# Reading an antibody interface with an XRE family regulator

The starting design is an antibody Fv that sits across two helices and an adjoining loop of its target, an XRE family transcriptional regulator from Eubacteriales.

Target sequence: MREKKAINIEIGERVKAAREQADITQEQLAERIDVSTQYVSDLERGVVGISVPTLKNLCVALGISSDRILFGQAQGGSMPALTDKCRVLSPSQSAMLADIIDSFIQAILSERQKQEP

Starting design: VH: EVQLQESGPSLVKPSQTLSLTCSVTGDSMNPLLNSWIRKFPGNKLEYMGYIANDGDQSYHPSLKSRISITRDTSKNQYYLQLNSVTTEDTATYYCARDMQAYWGQGTSVTVSS VL: DIVLTQSPATLSVTPGDSVSLSCRASQSIGLMLHWYQQKSHESPRLLIKYAFIRESGIPSRFSGSGSGTDFTLSINSVETEDFGMYFCQQHFGSPKTFGGGTKLEIK

This is the structural model for those sequences.
Amino acid sequence: MREKKAINIEIGERVKAAREQADITQEQLAERIDVSTQYVSDLERGVVGISVPTLKNLCVALGISSDRILFGQAQGGSMPALTDKCRVLSPSQSAMLADIIDSFIQAILSERQKQEP
Amino acid sequence: EVQLQESGPSLVKPSQTLSLTCSVTGDSMNPLLNSWIRKFPGNKLEYMGYIANDGDQSYHPSLKSRISITRDTSKNQYYLQLNSVTTEDTATYYCARDMQAYWGQGTSVTVSS
Amino acid sequence: DIVLTQSPATLSVTPGDSVSLSCRASQSIGLMLHWYQQKSHESPRLLIKYAFIRESGIPSRFSGSGSGTDFTLSINSVETEDFGMYFCQQHFGSPKTFGGGTKLEIK
């Protein structure tokens, strides 16, 4: 029990980085995810782990993917940025966008299957 | 399943201290805030403050001089004390938990001579 | 303090109608807005958290949208059990504050 778990240290460092990138204090983050400021401090220092409910709230409050917290910047690409752009859409607009994406993917798949008899 | 229930007096005289208890049943393993919220006549809601599972406390600035939120973890209870009450403190008082996903039934408190 | 202004104050509808309730914040609060329903003599019930995330057990006819300063709770095809008070709450900044509420009542 003298040493912190490696996974808690890694997650804590990523939480701290994401919070600092969002330019908010530990107190502000705590307020937005409904935990104490002491808990945020302990989480960032790797003293405690993060529960799944708290991780979900943290990702919404910071506008980031859980992949960034759990695994780091392994699969960034353009998909997280695209998802962020979609947050302003109404449910009906999101449905229309989904139809557009489906059509695009079908076009791509049809080109891949051009050579079939 | 988490359940909350408020208890305490329904009538308090002006200048006295209002003391309420929130009794919690169910598992509370997460770093949750235990909040007190009140609803005034006319449907105005006010977030009064909280005590966290780690003992950290925070209060609405307008109440800071006369409010205290405490806990007894062995009894799974949380307490509200509001000093020097006036008729303006007449409200229904709720305890709540987990981003206010869980609320008690509420207890109506009247402050009157 | 962050002020939340709900409109309209009262909304009279017939069951089966679709409605939208507005909550406007005095400053940008990102997605940090929750919606509650409170029926007469009952405790508030969390419907939507973080502007758009429906709480477990809440019917799909309820949905939330918006970000920044303008937020909407939509009820598609109102049912008789939906009548009551609706409140928004922000937890972007301290102190947490609620809107003044919208009463949804039968026409």

Residues are numbered sequentially along each chain, not by an antibody scheme. All structures and effects on binding here are computed estimates, not measurements.

VH covers the target's D34, V35 and S36 loop and reaches Y39. VL meets target E31, R32 and D34, along with the helix bearing N57, V60 and A61. Each design is built on and compared with the best design so far, and its substitutions carry forward only if it takes that place.

## Around target R32 and D34

Can L to F at VH position 33, with Y to L at VL position 50, be expected to help binding? No, the pair is predicted to be very detrimental. No reliable pose emerges. VH L33 originally packs against target D34 and V35, while VL Y50 touches target N57 and V60 and hydrogen-bonds to the R32 backbone. A leucine side chain cannot make that bond.

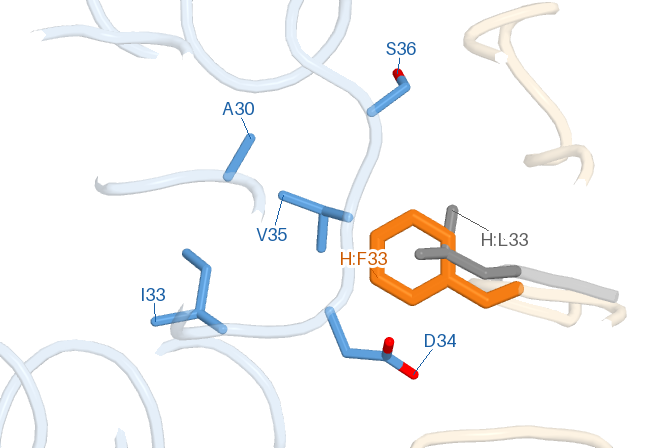
VH L to F at position 33, overlaid on the earlier pose near target D34 and V35, with the old side chain gray, the new orange and the target blue. Dashes in these pictures mark polar contacts in a single prediction; the text counts only contacts that most of the models share.

Does binding rise after Y to L at VL position 50 and F to Y at VL position 92? No, it is predicted to fall steeply. Again the placement is uncertain. Both original residues contact target R32. Losing VL Y50 is common to both designs, which casts suspicion on it without isolating it.

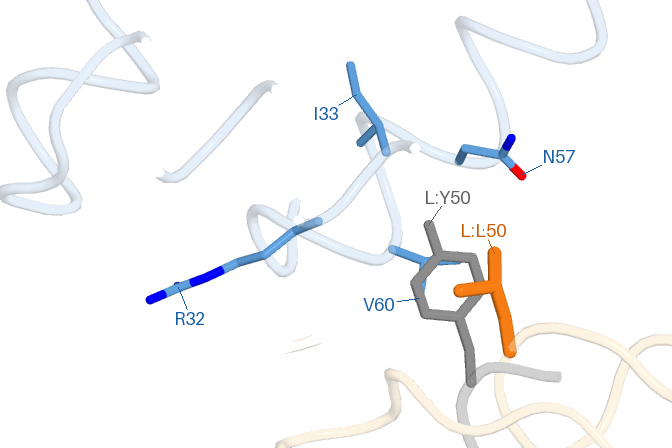
VL Y to L at position 50, beside target R32, N57 and V60.

Suppose L to I at VH position 33, with K to Q at VL position 96, is claimed to improve binding. Do you agree? Disagree; predicted binding is far worse. The complex has no dependable pose. VL K96 forms salt bridges with target E31 and D34, which neutral glutamine cannot replace, and isoleucine's early branch may also fit poorly.

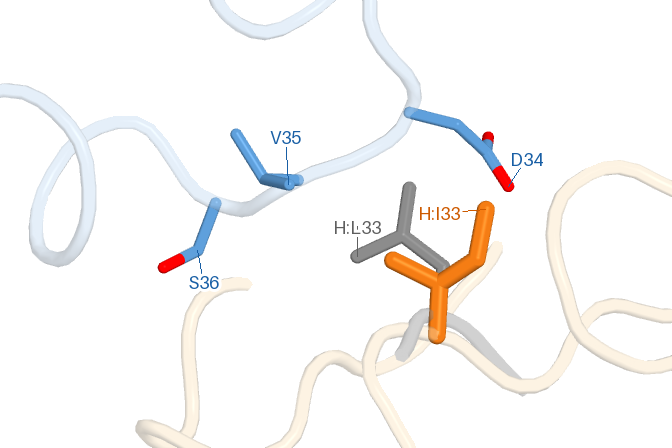
VH L to I at position 33, overlaid on the earlier pose near target D34, V35 and S36.

Do M to F at VL position 32 and S to P at VL position 94 leave the antibody binding its target better or worse? Better, by prediction, and both carry forward. VL F32 keeps methionine's contacts with target R32 and A61, perhaps offering a broader, firmer surface. VL P94 packs against target E31, which serine only grazes, and VH D54 gains contact with target Q38.

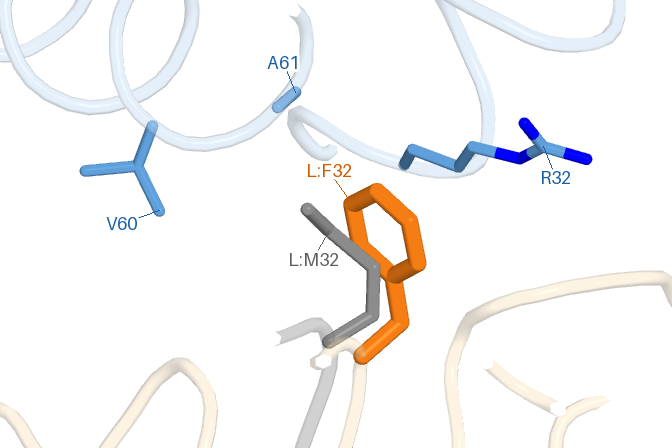
VL M to F at position 32, beside target R32, V60 and A61.

Can L to V at VH position 32, with K to R at VL position 96, be regarded as beneficial? Yes, the pair is predicted to help, and both are kept. VH position 32 has no steady target contact either way. VL R96 retains the salt bridges to target E31 and D34 and adds packing on E31, plausibly because its broad charged tip suits paired acids. VL H91 gains contacts with those acids and VH M29 reaches target P53, while VH M99 loses target I33.

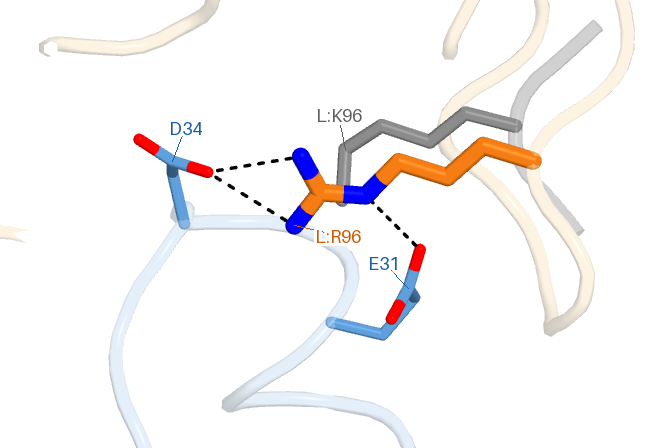
VL K to R at position 96, facing target E31 and D34.

Does binding rise with L to F at VH position 33 and F to W at VL position 32? No, the prediction drops sharply. VH F33 keeps its packing and adds backbone hydrogen bonds to target D34, and VL W32 still meets target R32 and A61. VH M29 loses target P53, but the contacts hardly explain so large a fall.

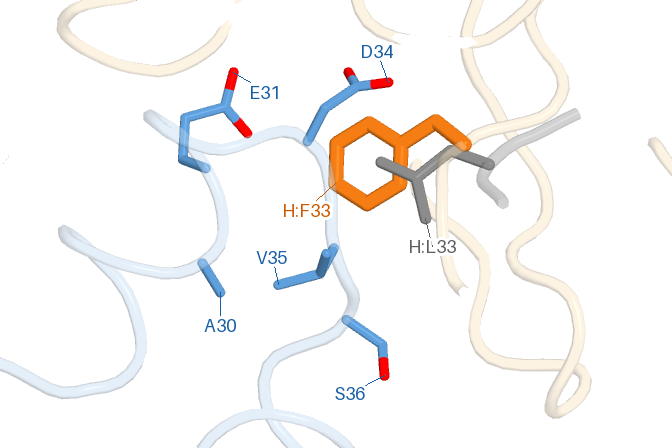
VH L to F at position 33, near target D34, V35 and S36.

## The target S36 edge and the R32 face

Would you agree that D to Q at VH position 54, with I to F at VL position 53, makes a better binder? Disagree; predicted binding is about equal, so neither is kept. VH Q54 gives up the hydrogen bond to target S36, but VH D56 forms one, possibly compensating. VL F53 rests on target V60 as isoleucine does.

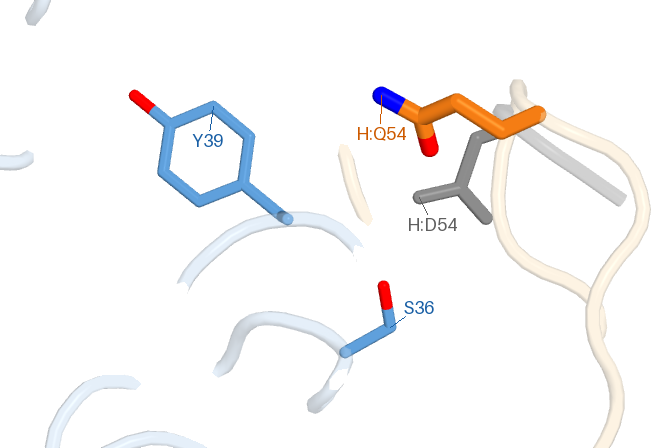
VH D to Q at position 54, near target S36 and Y39, with the old binder overlaid on the new pose.

Is binding better or worse after D to S at VH position 56 and D to R at VH position 98? It is predicted to be better, and this becomes the best design so far. Contacts do not show why: VH S56 has less contact with target S36 than aspartate does, and VH position 98 only brushes target D34 either way. Shedding negative charge near an acidic patch may help.

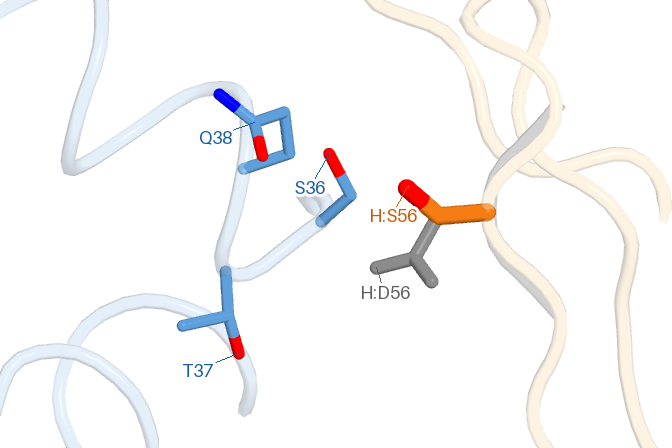
VH D to S at position 56, near target S36, T37 and Q38.

Can F to L at VL position 32, with F to V at VL position 92, be considered helpful? No, the expected effect is strongly detrimental. VL L32 keeps target R32 but loses A61. VL V92 loses both the packing and the backbone hydrogen bond to target R32. The smaller side chains probably leave that arginine poorly enclosed.

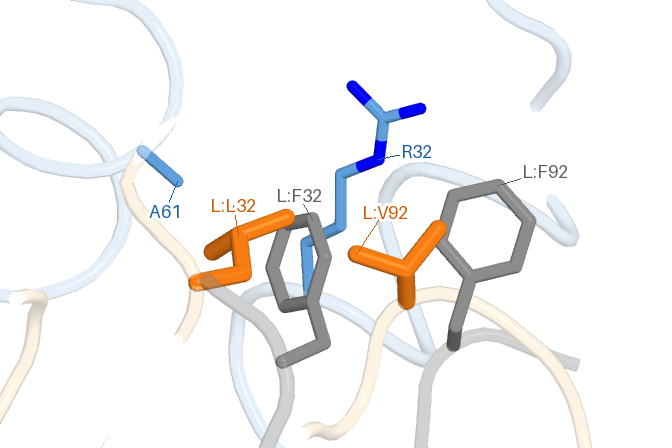
VL F to L at position 32 and F to V at position 92, beside target R32 and A61.

Does binding rise after D to K at VH position 54 and P to V at VL position 94? No, it is predicted to fall. VH K54 loses the hydrogen bond to target S36 and only skims D42 and V48, while VL V94 still packs on target E31. Extra positive charge seems to be no general recipe.

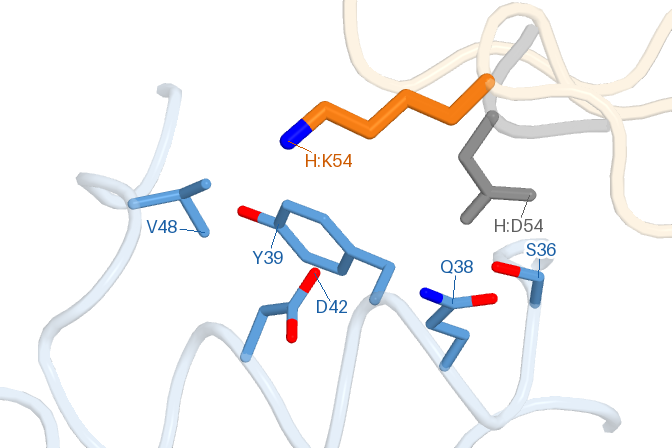
VH D to K at position 54, among target S36, Y39, D42 and V48.

Do you accept the claim that N to F at VH position 30, with P to L at VH position 31, improves binding? No; this design is modelled to bind worse. VH F30 gives up a faint touch on target S51 and finds no steady partner. VH L31 keeps target Y39 but loses V35. Proline may also help shape this loop.

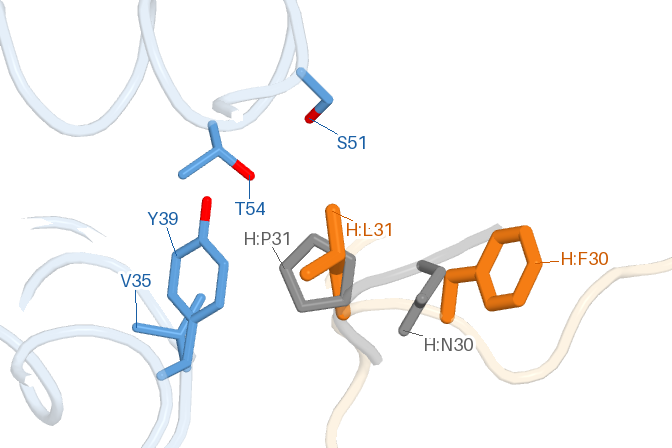
VH N to F at position 30 and P to L at position 31, near target V35, Y39 and S51.

With D to Y at VH position 54 and L to S at VL position 31, does the antibody hold its target more or less tightly than the best design so far? Much less tightly, in the prediction. VH Y54 trades the hydrogen bond to target S36 for packing on Q38. Small, polar VL S31 loses leucine's hydrophobic contact with target V60. Either loss could contribute.

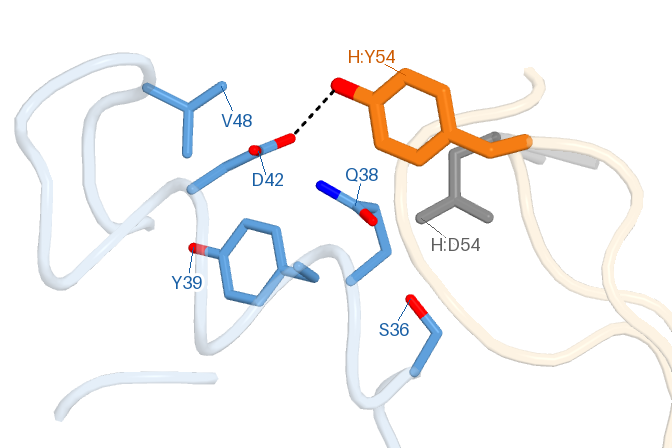
VH D to Y at position 54, near target S36, Q38 and Y39.

## The target's acidic pair and neighboring helix

Can L to H at VH position 33, with M to N at VH position 99, be expected to benefit binding? No, a large loss is predicted. VH H33 adds hydrogen bonds to target D34 and V35, while VH N99 keeps D34 but loses methionine's packing on I33. The new bonds may not repay the cost of removing water from polar side chains.

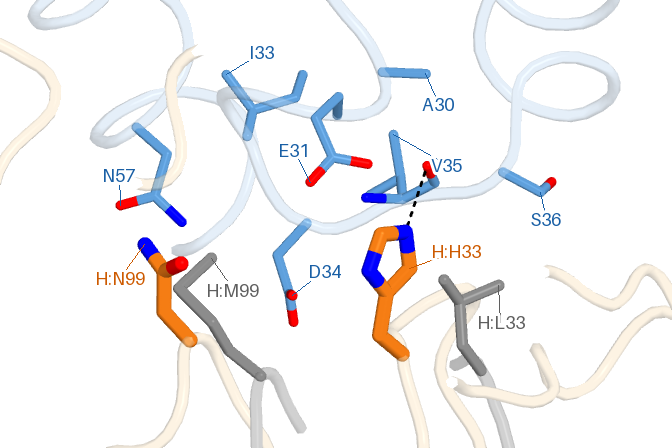
VH L to H at position 33 and M to N at position 99, around target I33, D34 and V35.

Does binding rise with F to Y at VL position 32 and H to P at VL position 91? No, the computed fall is large. VL Y32 keeps its packing and adds a hydrogen bond to the target A61 backbone. VL position 91 is only marginally in contact before and after. Contacts leave the result unexplained, though proline might distort its loop.

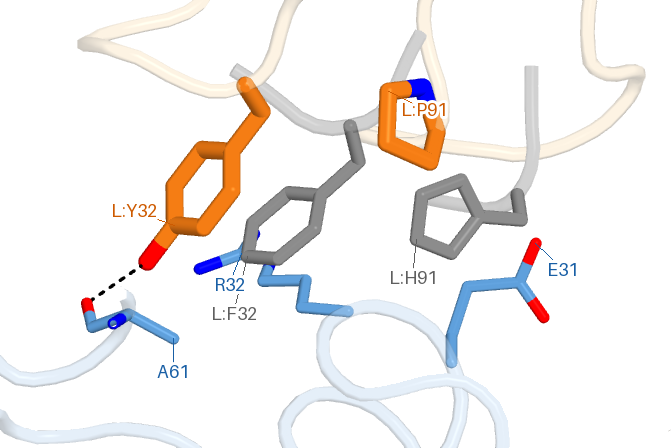
VL F to Y at position 32 and H to P at position 91, near target E31, R32 and A61.

Would you agree that the design with P to E at VL position 94 and R to L at VL position 96 binds better? Disagree; it is expected to bind far worse. No trustworthy pose remains. Leucine cannot form the salt bridges to target E31 and D34, and glutamate puts negative charge where proline packs on E31, probably causing repulsion.

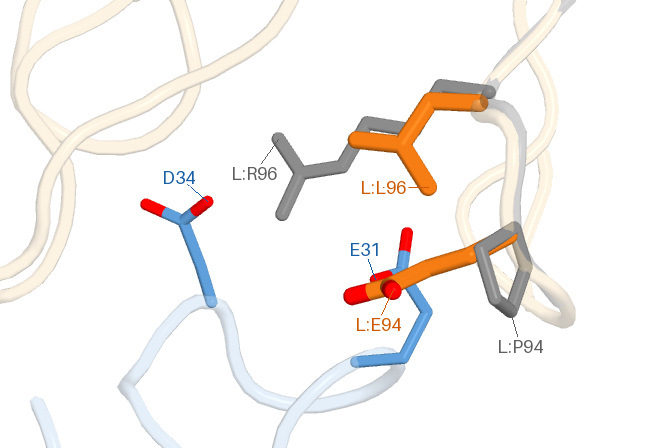
VL P to E at position 94 and R to L at position 96, overlaid on the earlier pose near target E31 and D34.

Is binding better or worse with F to N at VL position 32 and F to Y at VL position 92? It is predicted to be worse. VL Y92 preserves the packing and backbone hydrogen bond to target R32. VL N32 loses target A61, making it the likelier cause, although VL F52 gains contact with target V60.

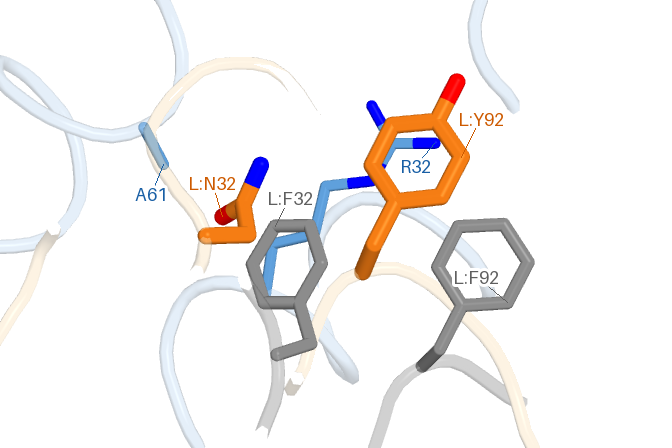
VL F to N at position 32 and F to Y at position 92, beside target R32 and A61.

Can L to V at VH position 33, with F to P at VL position 32, be regarded as beneficial? No, the predicted penalty is large. VH V33 still packs on target D34 and V35 and gains a backbone hydrogen bond to D34. VL P32 keeps target R32 but loses A61, again suggesting that reach matters there.

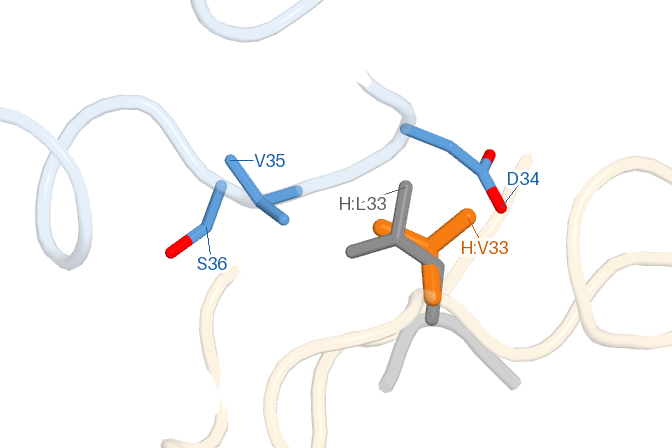
VH L to V at position 33, near target D34, V35 and S36.

## What this target wants

The best design overall carries V32, S56 and R98 in VH and F32, P94 and R96 in VL. It is predicted to bind far better than the start, with moderate confidence in its interface.

Final design: VH: EVQLQESGPSLVKPSQTLSLTCSVTGDSMNPVLNSWIRKFPGNKLEYMGYIANDGSQSYHPSLKSRISITRDTSKNQYYLQLNSVTTEDTATYYCARRMQAYWGQGTSVTVSS VL: DIVLTQSPATLSVTPGDSVSLSCRASQSIGLFLHWYQQKSHESPRLLIKYAFIRESGIPSRFSGSGSGTDFTLSINSVETEDFGMYFCQQHFGPPRTFGGGTKLEIK

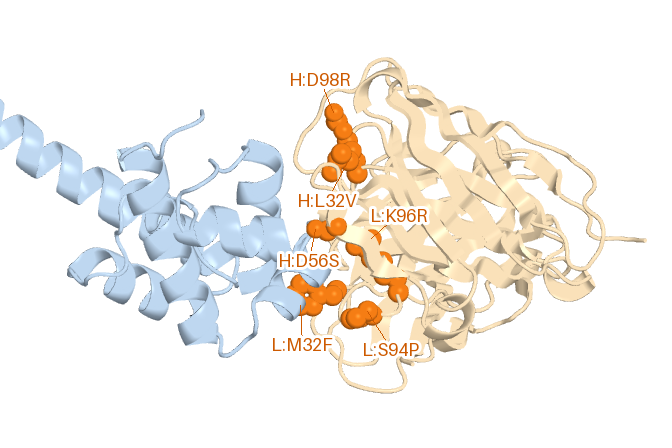
The final complex, with the target pale blue, the binder pale orange and side chains that differ from the start as orange spheres.

Because substitutions come in pairs, individual preferences are inferences. The predictions favor a positive side chain at VL position 96, preferably arginine, against target E31 and D34, with VL P94 beside it. They favor aromatic VL F32, Y50 and F92 around target R32, with F32 reaching A61, and hydrophobic VL L31 and I53 over target V60.

Along target I33 to V35, they favor nonpolar VH P31, L33 and M99, and every design replacing L33 fares far worse. They also favor a hydrogen-bond partner for target S36, such as VH D54, and less negative charge across VH positions 56 and 98.

The predictions argue against neutralizing VL position 96, placing an acid beside target E31, swapping the rings around target R32 for smaller side chains, or trading hydrophobic packing for extra hydrogen bonds.